# Side-chain replacements in a nanobody against a YbaK/EbsC family protein

The starting design is a nanobody modelled against a YbaK/EbsC family protein from Endozoicomonas, which it meets mainly through CDR2 and CDR3. All structures and changes in binding described here come from computation, not experiment.

Target: MIDLHGFISEYGADWIKVFHPPVTSCDEFNNLFPELPGSRAKNLFLCDRKARQFYLLVIEDHKHLDWKHISKLAGKRLQMASVDNLKEQLNLDRGALSIFALINDPERKVTLMVDEDVWSSEAVQCHTLNNTNTAVVPIDGIKHFLTLTAHEALIISLPA

Starting design: QVQLQESGGGLVMTGGSLRLSCAVSGRTSSVKSVAWFRQAPGKEREFVSGMLNAFDYIYSADSVKDRFTISRDKTKNTVYLQMNSLKPEDTAVYYCAAMVESDVPVKMTEELFDYWGQGTQVTVSS

Modelled complex:
């Protein structure tokens, strides 16, 4: 069982840690820190139509979701998961969702899908399980985190 | 365990320029950020500009970000503050400070900084 605070303290001691008032949108955060390094990504919690399979989709914040494309990649029709689904599966509210939420998925029930433009970036801006703390996480730090949680990232191509 | 020494202060006319230097010595590998603060007579010490080692990320107060530029020379463990277009309100003792964390609050505060220099006087005359 991995403690996120301990992981960041030990492995991410040099990462930029940003402390801010609660934010509810990417635009709200970007206004506070317009020059902060790292890919600005949004995190969407998705599921199949029967809410039996769950997905965390991480895409650049300016991109729009192409439902047909991501459903084709998943091999089934996808939709936004409910707030109740998110709480049940990852023990989080929507405003705190990031790749780090996968620490709450020890059985690996959530499939991670990552925009190739995020995956190829030098670093990613990630909430650290609340909407008042954000870290600038080098992509190697994301890869190391996923190794520890035993999740594999499905890298996808999404048009702007 | 970290020592900071400022230099480069002095008297300059309005519109002039100065370059401050901050030599960092001791356990320099523990330092994650170096910043400049200033204190005018009778006022609280205020943040000016800082640099995090991570990504060479620069953070400056709005009042100076168009006129002051922070930089560093890693081989000399020295951080510079290039001050251009100086105004009388820039008159202050300028302090170099070091932080062993890479923390960025919305408003930078002196409480985050672990080590401080003795300061160098900058005087901008009319």
């Amino acid at each position: 069982m991995i403690d996120l605070h301990g992981f960041i303290s030990e492995y991410g001691a040099d990462w930029i840690k940003v402390f801010h008032p609660p934010v509810t949108s990417c635009d709200e955060f970007n206004n506070l820190f317009p020059e902060l390094p790292g890919s600005r990504a949004k995190n969407l919690f998705l599921c199949d139509r029967k809410a039996r399979q769950f997905y965390l989709l991480v895409i650049e914040d300016h991109k729009h979701l192409d439902w047909k494309h991501i459903s084709k990649l998943a091999g089934k029709r996808l939709q936004m998961a409910s707030v109740d689904n998110l709480k049940e599966q990852l023990n989080l509210d929507r405003g705190a969702l990031s790749i780090f939420a996968l620490i709450n998925d020890p059985e690996r029930k959530v499939t991670l899908m990552v925009d190739e433009d995020v995956w190829s970036s030098e670093a990613v801006q990630c909430h650290t399980l609340n909407n008042t703390n954000t870290a600038v996480v080098p992509i190697d730090g994301i890869k190391h985190f996923l190794t520890l949680t035993a999740h594999e990232a499905l890298i996808i191509s999404l048009p702007a | 365990q970290v020592q900071l020494q400022e230099s480069g202060g002095g008297l300059v006319m309005t519109g002039g320029s100065l370059r401050l230097s901050c030599a960092v010595s001791g356990r320099t590998s523990s330092v994650k950020s170096v910043a400049w603060f200033r204190q005018a007579p009778g006022k609280e010490r205020e943040f000016v500009s800082g640099m995090l080692n991570a990504f060479d990320y620069i953070y400056s107060a709005d009042s100076v970000k168009d006129r002051f530029t922070i930089s560093r020379d890693k081989t000399k463990n020295t951080v510079y503050l290039q001050m251009n277009s100086l105004k009388p309100e820039d008159t202050a003792v300028y302090y170099c400070a070091a932080m062993v964390e890479s923390d960025v609050p919305v408003k930078m505060t002196e409480e985050l900084f672990d080590y401080w220099g003795q300061g160098t006087q900058v005087t901008v005359s009319s």

Numbering is sequential along each chain, rather than following an antibody scheme. In CDR3, the binder's S102, V104 and V106 form backbone hydrogen bonds with the target strand spanning K17 to F19. In CDR2, L52, A54 and Y57 gather around the target's I16, while F55 lies against its P37, E122, A123 and V136. From CDR1, K32 forms a salt bridge with the target's D14.

Each trial replaces binder residues in the incumbent, the best design so far, and is compared with it.

## 1. F55->L / V104->S

With F55->L / V104->S, the design ranks far lower, and no reliable complex is predicted. Leucine removes the ring that covered the target's P37 and V136, while serine puts a polar group where valine met its V18. Either loss of nonpolar surface could be responsible. The starting design remains the incumbent.

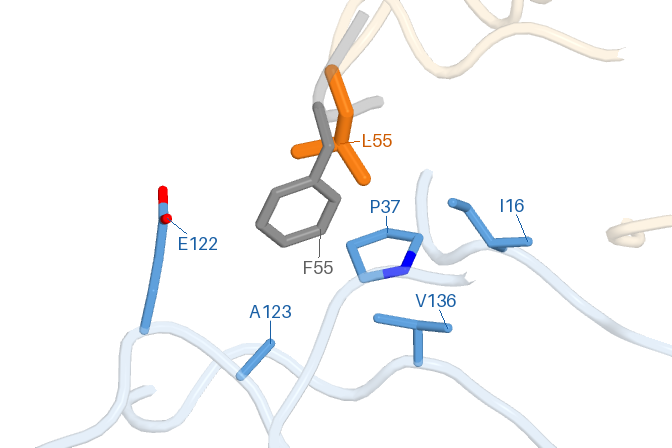
F55->L overlaid on the earlier pose, with the old side chain gray, the new one orange and target residues, including P37 and V136, blue. Each close-up shows one of several predicted models, with close polar atoms joined by dashes; a bond that most other predictions lack is treated as absent in the text.

## 2. M99->G / P105->F

M99->G / P105->F comes out far ahead in the prediction and becomes the incumbent. Position 99 makes no persistent target contact before or after. Proline 105 only grazed the target's F19 and F33, whereas phenylalanine rests against F19, although the binder's V106 loses its backbone hydrogen bond to that residue. Aromatic packing is a plausible source of the gain, but both replacements could also reshape the loop.

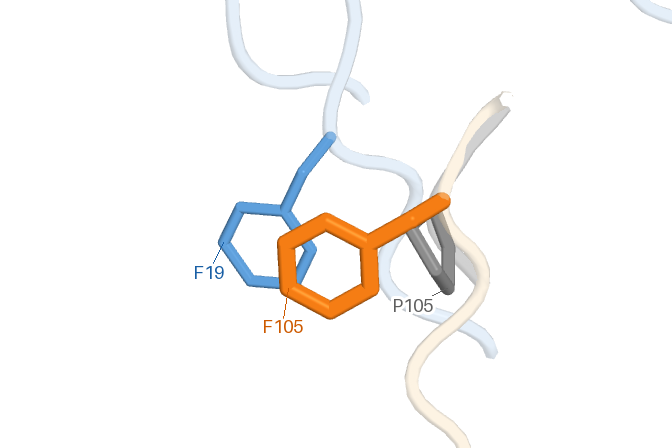
P105->F beside the target's F19.

## 3. F55->I

Predicted binding is much weaker with F55->I, which is discarded. The model no longer places the binder with any certainty. Isoleucine is still hydrophobic, so the patch formed by the target's P37, E122, A123 and V136 seems to need the reach and flat face of a ring.

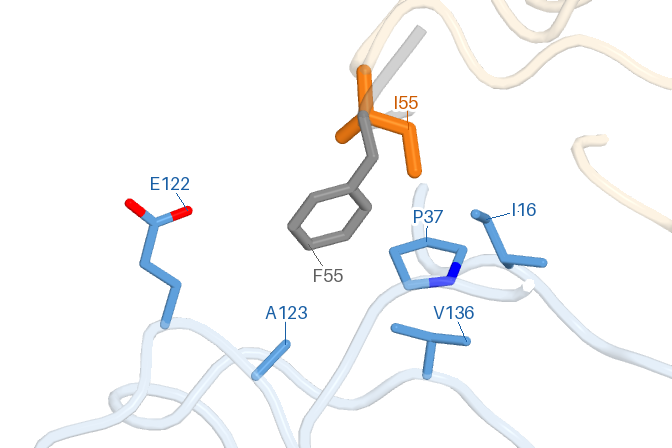
F55->I among the target's I16, P37, E122, A123 and V136.

## 4. S102->D / F105->L

The pair S102->D / F105->L ranks far worse and is dropped, having yielded no dependable pose. Serine held the target's K17 through the backbone, and aspartate would bring a negative charge near its acidic D14. Leucine meanwhile removes the ring against the target's F19. The two effects cannot be separated.

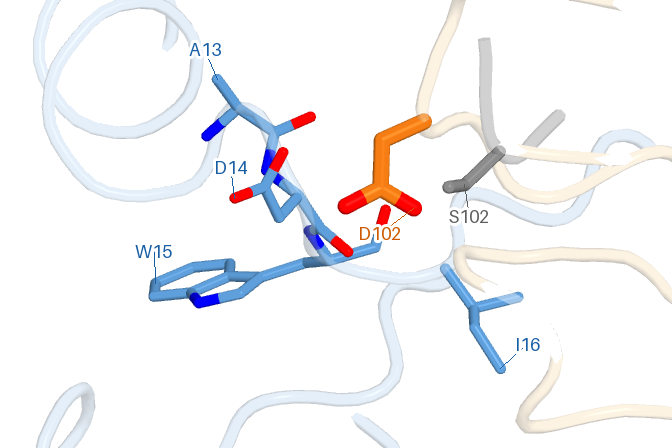
S102->D overlaid on the earlier pose, near the target's A13, D14, W15 and I16.

## 5. N53->G / F105->P

N53->G / F105->P underperforms heavily in silico, leaving the binder's placement unresolved and the incumbent unchanged. N53 had no lasting target contact, though glycine could loosen CDR2. Restoring proline gives up the aromatic contact with the target's F19. The result is consistent with a role for F105, without isolating it.

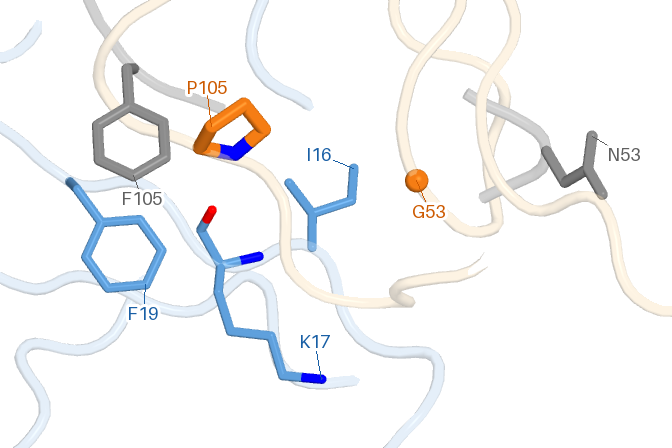
F105->P / N53->G overlaid on the earlier pose, with the target's I16, K17 and F19.

## 6. V104->T / F105->L

Combining V104->T / F105->L puts the design far behind in the prediction, and neither is kept. No trustworthy complex emerges. In the incumbent, V104 touches the target's F33 and bonds to the backbone of K17 and F19. Threonine has a similar shape but brings a hydroxyl into nonpolar surroundings; the loss of the ring at 105 could equally explain the outcome.

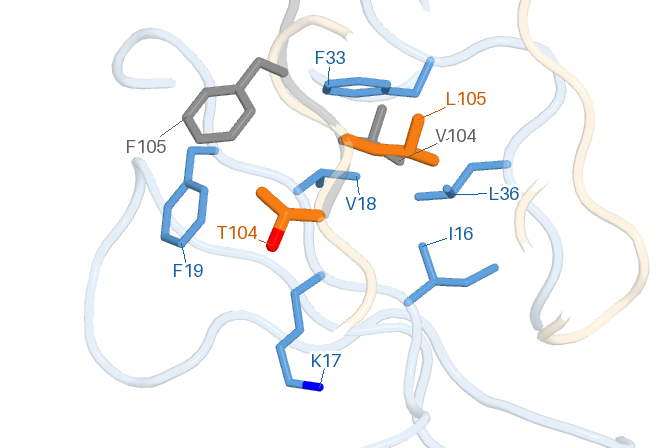
V104->T / F105->L near the target's I16, V18, F19 and F33.

## 7. S102->G

S102->G ranks lower, so serine stays. The backbone hydrogen bond to the target's K17 disappears and glycine only brushes I16 and K17, even as the binder's V104 gains contact with V18. Glycine can make the same backbone bond in principle, so its flexibility probably unsettles this end of the pairing.

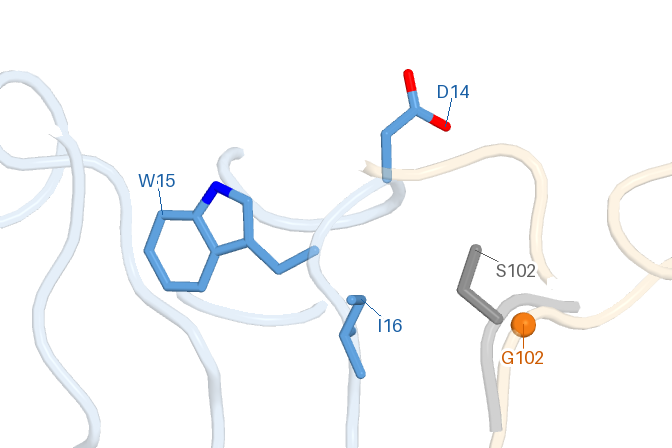
S102->G beside the target's D14, W15 and I16.

## 8. L52->S / F55->G

For L52->S / F55->G, predicted binding is far weaker and no convincing pose is found. Serine shortens the side chain that met the target's I16, and glycine leaves nothing to cover its P37 and V136. Together they presumably strip too much hydrophobic surface from CDR2. The incumbent stands.

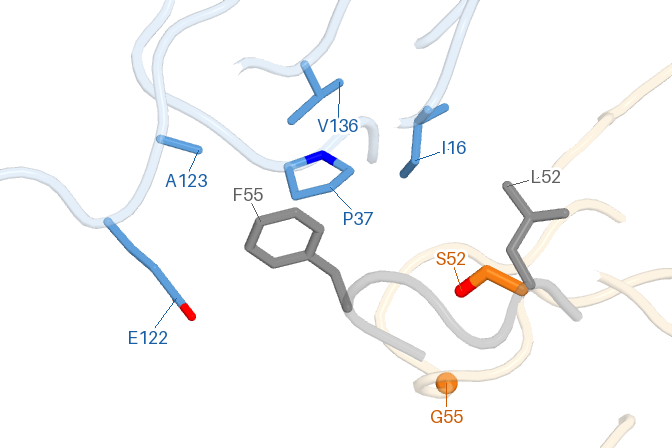
F55->G / L52->S overlaid on the earlier pose, with the target's I16, P37 and V136.

## 9. A54->L / Y57->D

The variant A54->L / Y57->D ranks much worse and is set aside, with its docking left uncertain. Leucine may crowd the target's I16, which alanine already touched. Aspartate replaces a ring lying along the target's I16, E35, L36 and P37 with a short, charged group that E35 could repel. Either might suffice.

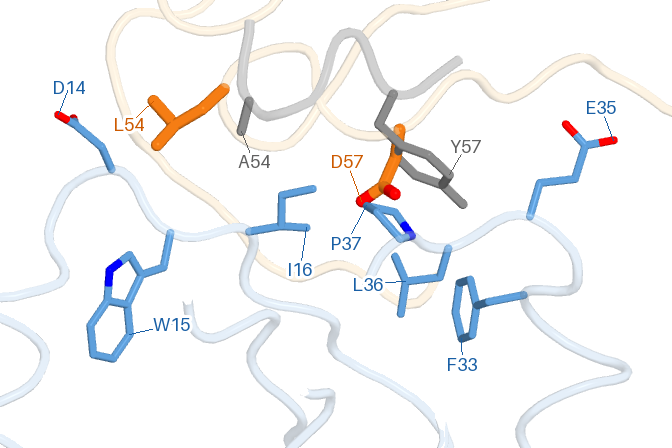
Y57->D / A54->L overlaid on the earlier pose, near the target's I16, E35, L36 and P37.

## 10. L52->N / F55->Y

L52->N / F55->Y falls far behind in the prediction and is not carried forward. Asparagine puts a polar amide against the target's hydrophobic I16, while tyrosine keeps the ring at 55 and adds a hydroxyl. Without a credible pose, this trial alone cannot show which replacement is at fault.

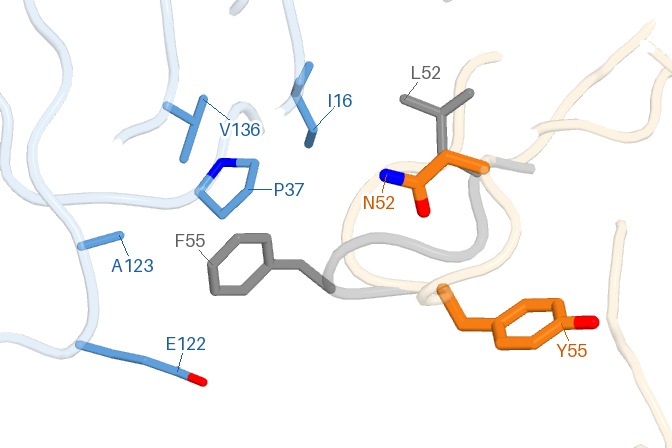
F55->Y / L52->N overlaid on the earlier pose, with the target's I16, P37 and V136.

## 11. V104->L

V104->L outperforms the incumbent in silico and takes its place. The backbone hydrogen bonds to the target's K17 and F19 survive, and the side chain now meets I16 and V18 where valine met F33. The binder's V106 loses contact with the target's H20. Leucine's extra length appears to fill the nonpolar space beside the strand more completely.

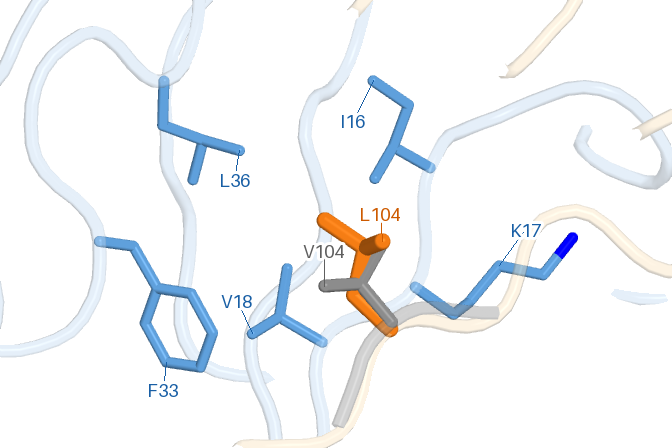
V104->L among the target's I16, K17, V18, F33 and L36.

## 12. F55->Y / D103->N

With F55->Y / D103->N, predicted binding is stronger, and both enter the incumbent. Tyrosine keeps the target's P37 and V136, gives up E122 and A123, and gains I16. Asparagine loses aspartate's charge but stays against the target's F19. Elsewhere on the binder, V106 regains H20, Y57 leaves I16, and K32 loses a hydrogen bond to the target's A13 backbone.

These shifts do not show which replacement supplies the gain. Tyrosine's acceptance here does point to L52->N as the likelier liability in trial 10, though the backgrounds differ.

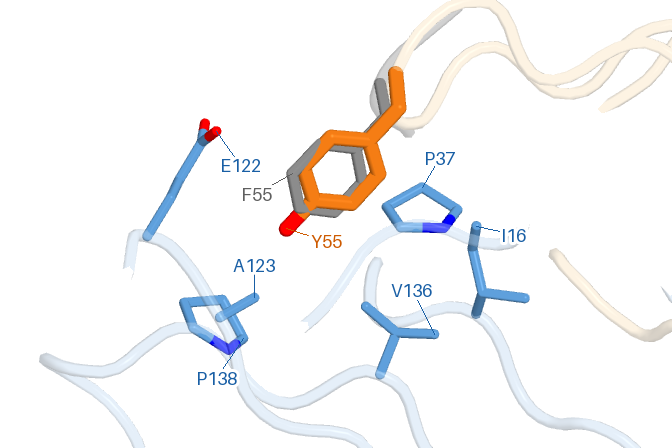
F55->Y among the target's I16, P37, E122, A123 and V136.

## 13. Y57->I

On its own, Y57->I ranks far lower and is rejected. Tyrosine was hydrogen-bonded to the backbone of the target's P34 and lay across L36 and P37; isoleucine retains only P37. The shorter, branched side chain apparently cannot span this loop.

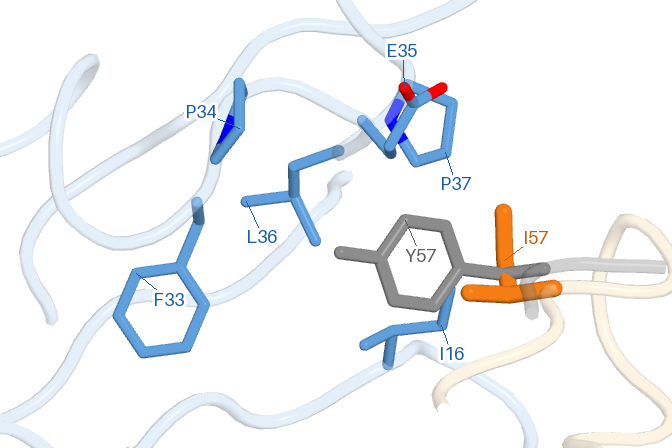
Y57->I beside the target's P34, E35, L36 and P37.

## 14. S102->N

S102->N comes out about level in the prediction, so the incumbent keeps serine. Asparagine preserves the backbone bond to the target's K17, adds a hydrogen bond to the backbone of D14 and touches I16. The added contacts do not explain why the ranking stays flat.

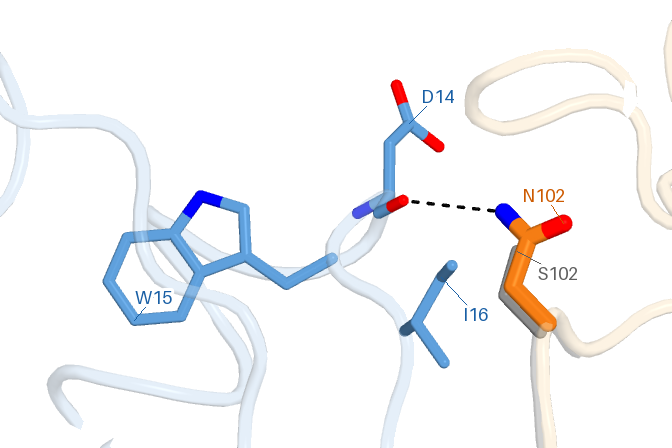
S102->N near the target's D14, W15 and I16.

## 15. Y57->F / S102->N

Y57->F / S102->N underperforms in silico and is not adopted. Phenylalanine lies along the target's E35, L36 and P37 but makes no hydrogen bond to P34. N102 repeats its earlier contacts, the binder's K32 regains its bond to A13, and L104 loses I16. Since S102->N alone was neutral, the missing tyrosine hydroxyl is the likely cause.

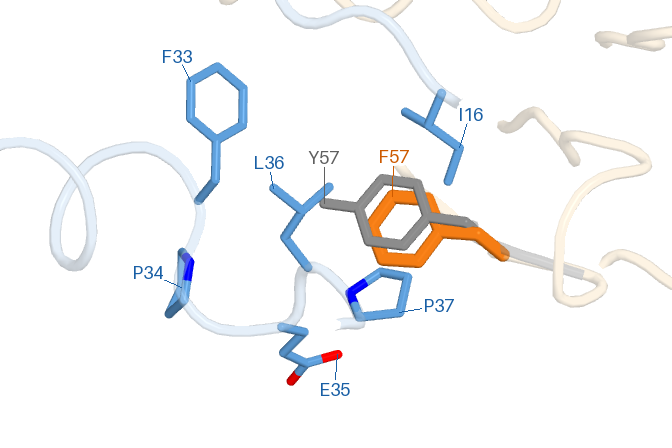
Y57->F beside the target's P34, E35, L36 and P37.

## The final design and what the target wants

The best design is that of trial 12, carrying F55->Y / M99->G / D103->N / V104->L / P105->F. It ranks far higher than the start, and its interface is predicted with confidence.

Final design: QVQLQESGGGLVMTGGSLRLSCAVSGRTSSVKSVAWFRQAPGKEREFVSGMLNAYDYIYSADSVKDRFTISRDKTKNTVYLQMNSLKPEDTAVYYCAAGVESNLFVKMTEELFDYWGQGTQVTVSS

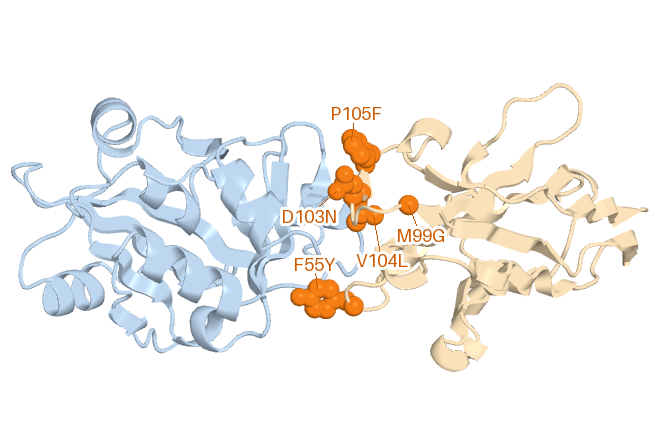
The final complex, with the target pale blue, the binder pale orange and side chains that differ from the start as orange spheres.

In CDR3, the predictions favor backbone pairing with the target's K17 and F19, supported by serine or asparagine at 102 and leucine at 104. Phenylalanine at 105 and asparagine at 103 lie against the target's F19, though each arrived with a second replacement. V106 covers the target's H20, L32 and F33, and in CDR1, K32 keeps its salt bridge to D14; neither position was varied.

In CDR2, the predictions favor an aromatic ring at 55, over the target's P37 and V136, and tyrosine at 57, where it can both cover L36 and P37 and bond to P34. The nonpolar L52 and A54 remain against the target's I16.

The clearest things to avoid are isoleucine at 55 or 57, glycine at 102 and, probably, loss of the hydroxyl at 57. Polar residues at 52 or 104, aspartate at 57 or 102, a bulkier residue at 54 and removal of the ring at 105 are also disfavored, on the weaker evidence of paired replacements.